# Fitting a minibinder to a glycine cleavage regulator

The surface this minibinder covers runs from the end of a helix, through a loop and a short strand, to the start of another helix. It belongs to a gammaproteobacterial regulatory protein for the glycine cleavage pathway.

Target: MSNPHTLPPMNALRAFEAAGRHLNFRRAADELFVTQGAVAQQVRLLEEHLNVALFIRHAKGVTLTHRGKTYHTEIKHAFETIKNATTALYNAPKTVTISTSPTLQASFYCHAYLI

The 94-residue starting binder: STKKLIKAEADFARRMFKKYGVTDELALEDVLDLLKILEEDEDLSKEEIEDIFLDALTTHIFYALPGKYDEKKEKKLKKKLRKELRKEVKDILQ

All structures and binding effects here are computed predictions, not laboratory measurements. Each variant is built on the best design so far, called the parent. Edits always refer to binder residues.

## The charged ends and the central strand

Where does the variant with Asp24 to Trp and Glu74 to Ala land relative to the parent?

Result: Far below it in predicted binding. In the parent, loop residue Asp24 forms a salt bridge with target Arg67, and Glu74 in helix 4 forms one with target Arg44. Both charges are gone, and no reliable pose emerges.

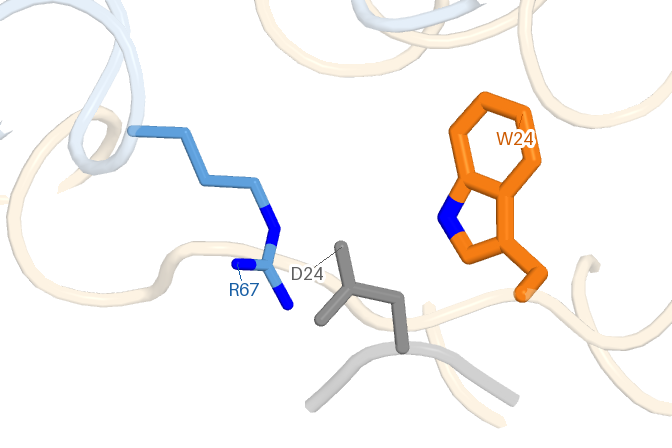
Asp24 to Trp near target Arg67, overlaid on the parent's pose, with the old side chain gray, the new one orange and the target blue. Throughout, dashed lines are the polar contacts of just the one model drawn; a bond that most other predictions lack is treated as absent in the text.

After Leu26 to Ile and Ala56 to Leu, how well does this binder bind?

Result: Probably far less well. Leu26 in helix 2 rests against target His66 and Arg67, and Ala56 in helix 3 against target Ile56. The variant has no dependable pose. Both replacements are hydrophobic, so shape may be the problem.

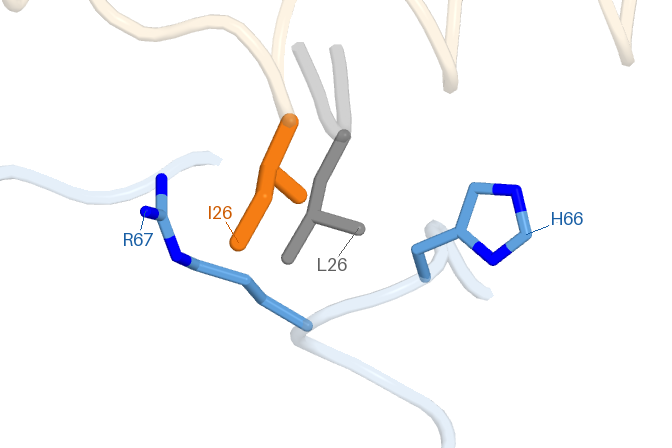
Leu26 to Ile beside target His66 and Arg67.

Good or bad for binding: Ala56 to Tyr with His60 to Gln?

Result: Bad, by prediction. Tyr56 still meets target Ile56. His60, also in helix 3, brushed target Ala53, Ile56 and Thr65, while Gln60 brushes only Ala53. Farther away, binder Tyr69 and Glu74 lose target Arg44, suggesting that the binder has shifted.

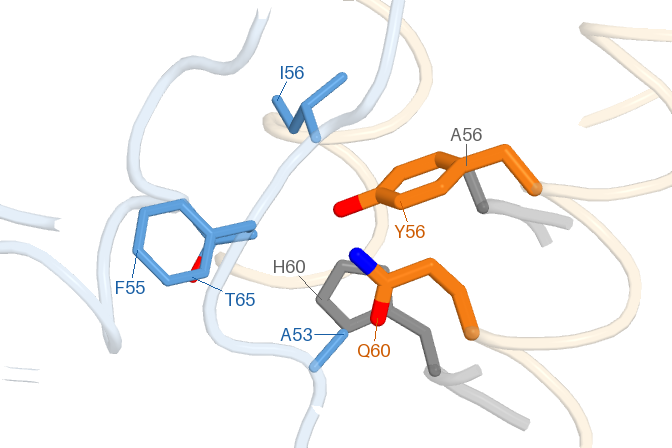
Ala56 to Tyr and His60 to Gln near target Ala53, Ile56 and Thr65, with the parent overlaid on the new pose.

Is this binder improved by His60 to Met and Tyr63 to Phe?

Result: It appears so; predicted binding improves. Flexible, nonpolar Met60 settles against target Ala53 and Thr65, which histidine only grazed. Phe63, in helix 3, keeps tyrosine's contacts with target Glu47, Asn51, Val52 and Ala53. Closer packing is a plausible cause, though the edits were not tested separately. Both carry forward in the new parent.

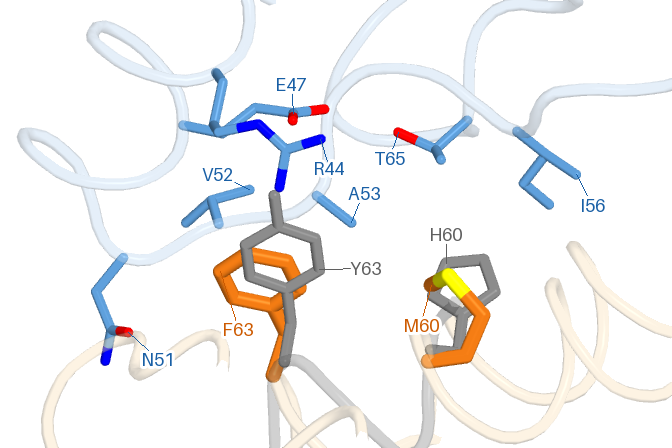
His60 to Met and Tyr63 to Phe among target Glu47, Asn51, Val52, Ala53 and Thr65.

## Polar contacts and the Asn51 loop

Where does Asp33 to Val with Phe63 to Gln land?

Result: Far below the parent in the prediction. Val33, in helix 2, cannot make aspartate's hydrogen bond to target His66, though binder Glu29 and Asp30 gain contacts there. Gln63 trades the ring's broad packing for a hydrogen bond to the backbone of target Ala53, probably a poor exchange.

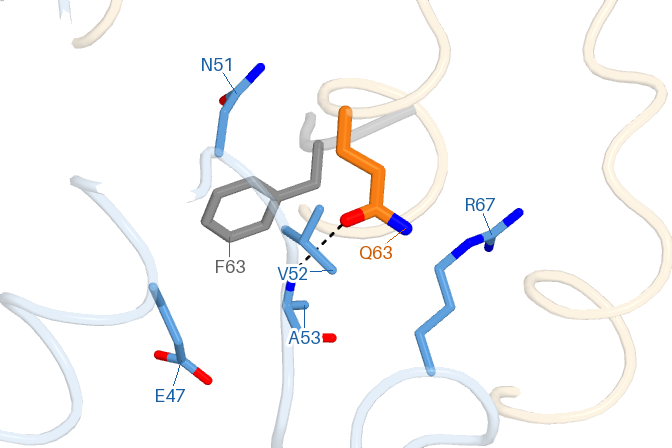
Phe63 to Gln near target Glu47, Asn51, Val52 and Ala53.

How well does the binder bind after Asp41 to Asn and Glu71 to Ser?

Result: Probably about as well as before. Asn41 gives up a salt bridge to target Lys60 and only skims it and Ala59. Ser71 grazes target Glu48, where glutamate had no lasting contact. Both edits are in loops, and this bridge looks dispensable.

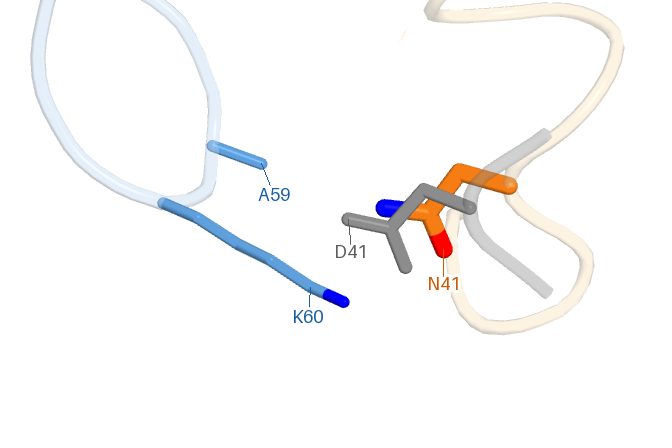
Asp41 to Asn beside target Ala59 and Lys60.

Are Asp33 to Ser and Leu44 to Met good or bad for binding?

Result: Bad, according to the prediction. Shorter Ser33 hardly reaches target His66, while loop residue Met44 grazes target Ala59 just as leucine did. The lost Asp33 hydrogen bond is the likelier cause, even though binder Asp30 gains one to His66.

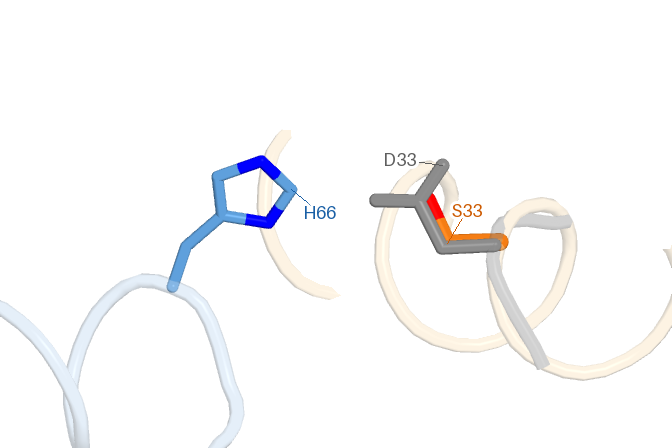
Asp33 to Ser beside target His66.

Is the binder improved by Asp24 to Glu and Leu26 to Val?

Result: It appears not; predicted binding worsens sharply. Glutamate keeps the charge that paired with target Arg67 but is longer, and valine has less reach than the leucine lying against target His66 and Arg67. No credible pose is found, hinting that geometry matters here alongside charge.

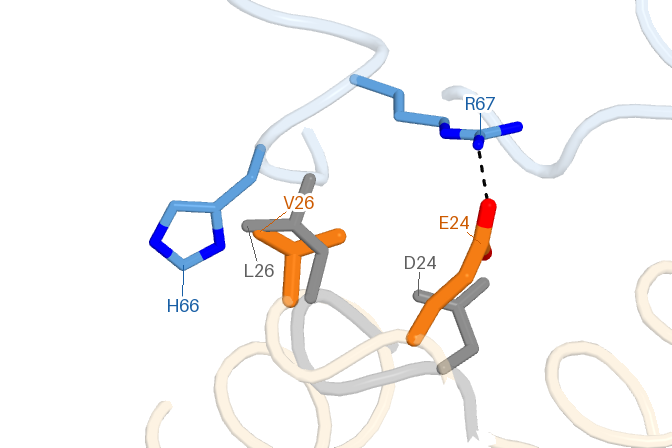
Asp24 to Glu and Leu26 to Val near target His66 and Arg67.

Where do Asp24 to Gln and Phe63 to His leave the design?

Result: Far below the parent in modelled binding. Glutamine removes the charge facing target Arg67, and histidine puts a smaller, polar ring where phenylalanine covered the target's Asn51 loop. The pose is too uncertain to blame either edit.

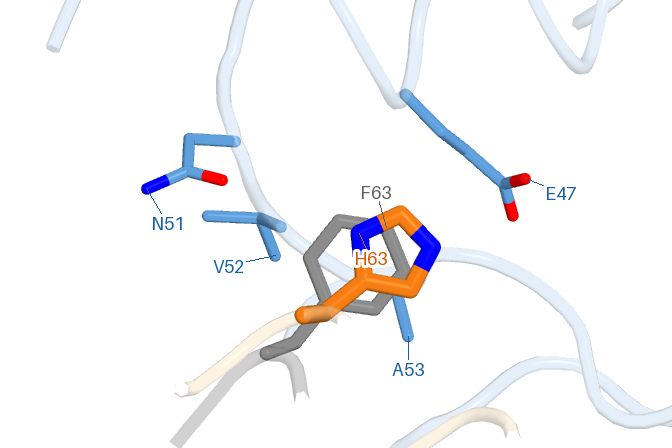
Phe63 to His near target Glu47, Asn51, Val52 and Ala53.

## Along the strand and its flanks

After Ala56 to Trp and Tyr69 to Gln, how well does it bind?

Result: Probably much less well. In this parent, Ala56 lightly touches target Ile56, while loop residue Tyr69 hydrogen-bonds to target Arg44 and leans on Glu48. The variant has no trustworthy pose. Crowding by tryptophan and loss of the tyrosine could each contribute.

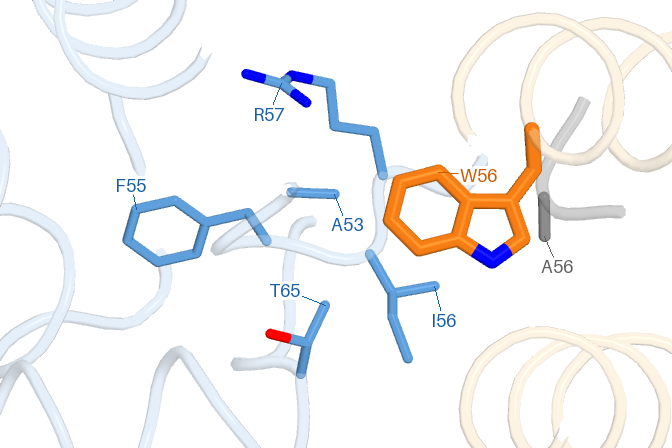
Ala56 to Trp near target Phe55, Ile56 and Thr65.

Good or bad for binding: Ile37 to Trp with Glu71 to Leu?

Result: Neither, as predicted. Trp37 in helix 2 lies against target His58, where isoleucine only brushed His58 and Thr63. Leu71 gains a glancing contact with target Arg44. The added contact brings no evident benefit.

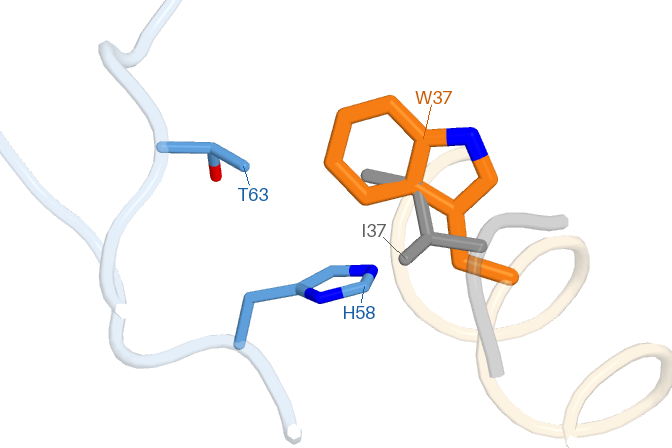
Ile37 to Trp beside target His58 and Thr63.

Do Asp43 to Tyr and Phe63 to Trp improve the binder?

Result: It appears not; predicted binding is about the same. Tyr43 drops a loop salt bridge to target Lys60. Trp63 keeps phenylalanine's contacts and adds target Glu48, while binder Ala56 sits closer against target Ile56. A larger ring seems to fit, though a gain and a loss could be cancelling.

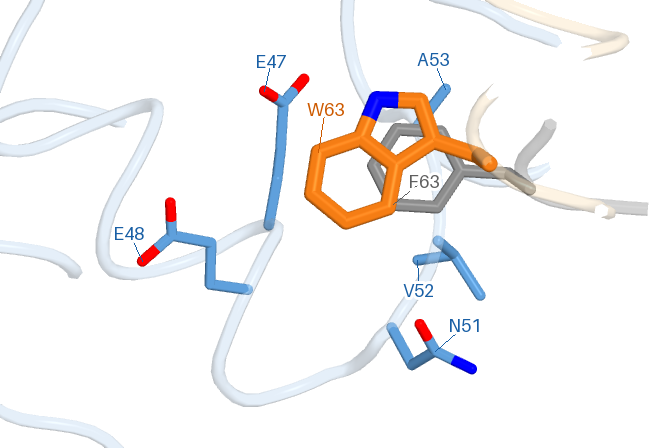
Phe63 to Trp among target Glu47, Glu48, Asn51, Val52 and Ala53.

Where does the variant with Leu34 to Tyr and Ile52 to Tyr land?

Result: On par with the parent in the prediction. Tyr34 in helix 2 keeps leucine's contact with target Ile56, adds His58 and hydrogen-bonds to the Arg57 backbone. Tyr52 in helix 3 covers target His58 and Ala59 as isoleucine did, and binder Glu29 gains target His66. These contacts don't explain the lack of improvement.

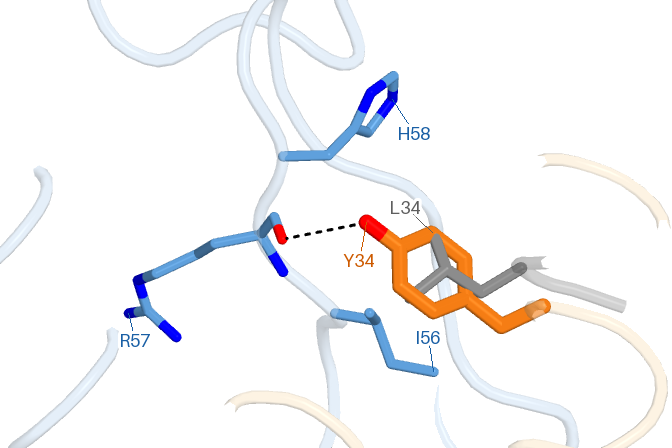
Leu34 to Tyr beside target Ile56, Arg57 and His58.

How well does the binder bind after Ala56 to Ile and Glu71 to Asp?

Result: Probably far less well. The new isoleucine presses against target Ile56, which alanine only grazed. Asp71 comes near target Glu48, whereas glutamate had no stable partner. Repulsion between like charges may hurt, as may the added bulk at binder position 56.

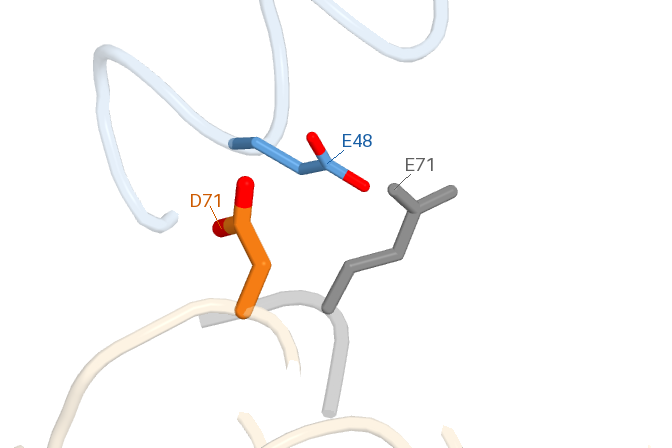
Glu71 to Asp near target Glu48, with the parent overlaid on the new pose.

## Around target His66, Arg67 and Asn51

Good or bad for binding: Asp24 to Gln with Asp30 to Tyr?

Result: Very bad, by prediction. Asp30 in helix 2 nestles against target Thr65 and His66, hydrogen-bonding to the His66 backbone. Tyrosine is probably too large to copy this, and Gln24 cannot form the salt bridge to target Arg67. No convincing pose remains.

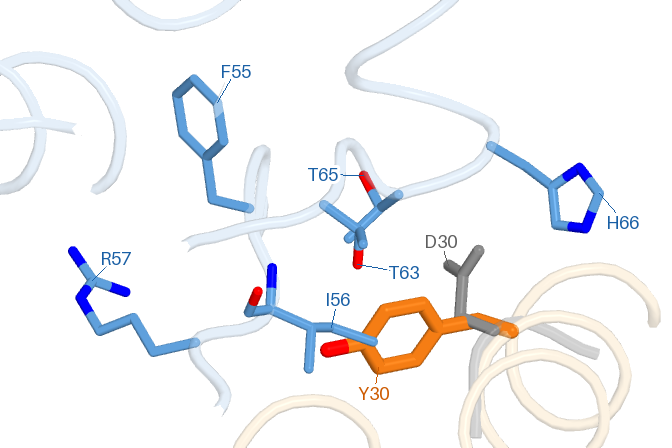
Asp30 to Tyr near target Thr65 and His66, overlaid on the parent's pose.

Is the binder improved by Asp30 to Tyr and Asp43 to Glu?

Result: It appears not; predicted binding falls steeply. The pose is again unresolved, this time with Asp24 intact. Glu43 retains the charge that faced target Lys60, and an earlier variant tolerated losing that bridge, so suspicion falls on Tyr30.

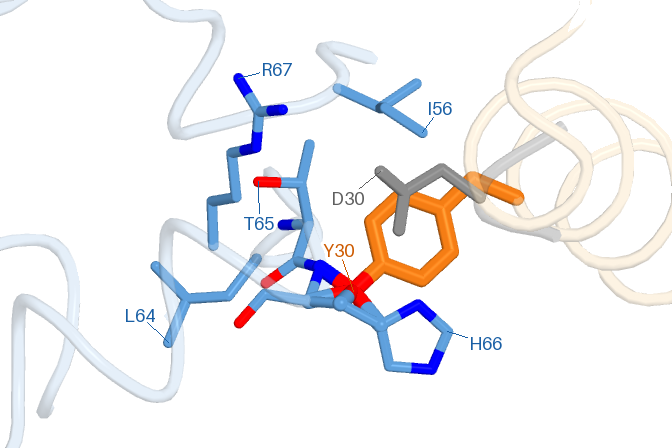
Asp30 to Tyr near target Thr65, His66 and Arg67.

Where does Asp24 to Trp with Glu29 to His land?

Result: Far below the parent in computed binding, with no reliable pose. Glu29 in helix 2 only skimmed target His66, so losing the Asp24 bridge to target Arg67 seems the likelier cause.

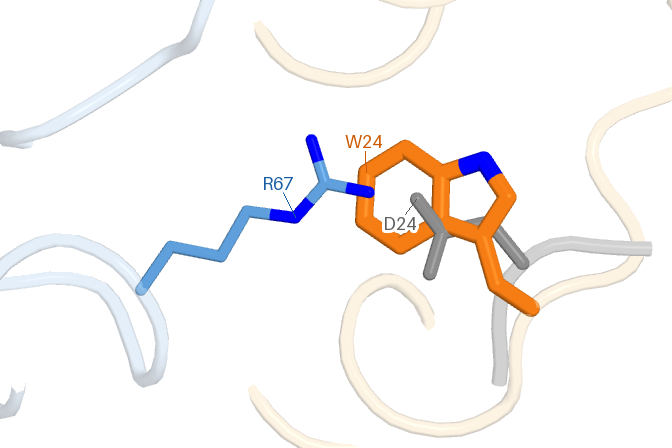
Asp24 to Trp near target Arg67.

After Pro66 to Asn and Lys73 to Asn, how well does this binder bind?

Result: Probably better than before. Neither loop residue had a lasting target contact, and Asn73 still has none. Asn66 rests against target Asn51 and hydrogen-bonds to it, using an amide that proline lacks. Binder Phe63 also gains target Glu48. The contacts point to Asn66, though it was never tested alone. Both edits are kept.

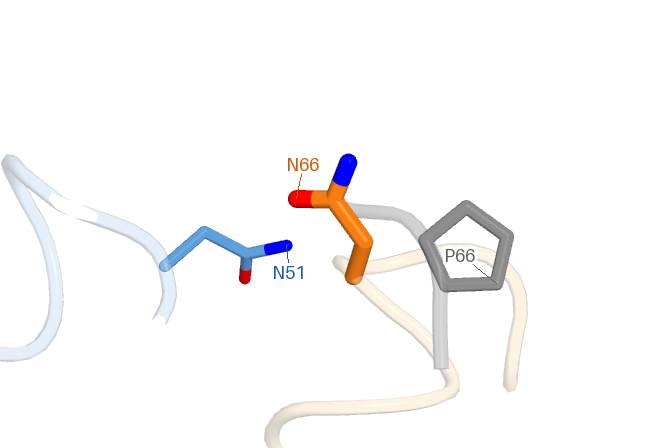
Pro66 to Asn beside target Asn51, with the parent overlaid on the new pose.

## What this target wants

The best design combines His60 to Met, Tyr63 to Phe, Pro66 to Asn and Lys73 to Asn. It is predicted to bind far better than the start, with a confidently modelled interface.

Final binder: STKKLIKAEADFARRMFKKYGVTDELALEDVLDLLKILEEDEDLSKEEIEDIFLDALTTMIFFALNGKYDEKNEKKLKKKLRKELRKEVKDILQ

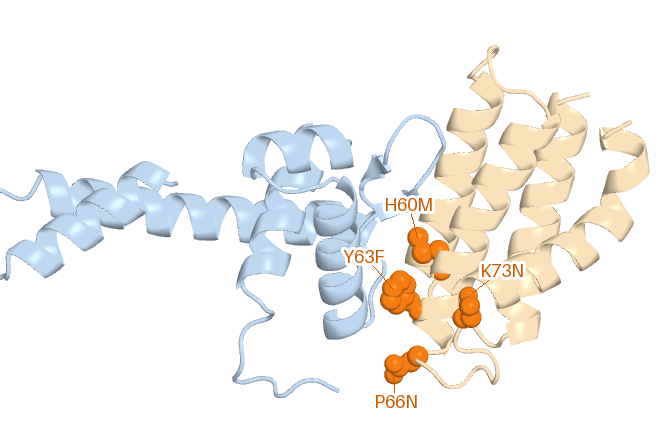
The final complex, with the target pale blue, the binder pale orange and changed side chains as orange spheres.

At one end, the predictions favor binder Asp24 paired with target Arg67, Leu26 against target His66 and Arg67, and short acids at binder positions 30 and 33 to hydrogen-bond with His66. Every variant altering these residues lost ground, although each carried a second edit.

In the middle, they favor nonpolar packing from binder Leu34 and Met60 over target Ala53, Ile56 and Thr65, with a small alanine at binder position 56. At the other end, they favor a hydrophobic aromatic ring at binder position 63, Asn66 facing target Asn51, and Glu74 paired with target Arg44.

The predictions argue against bulk at binder positions 30 and 56, glutamine or histidine at 63, and an acid close to target Glu48. Bigger rings around target His58 bring no predicted gain, and either salt bridge to target Lys60 appears expendable.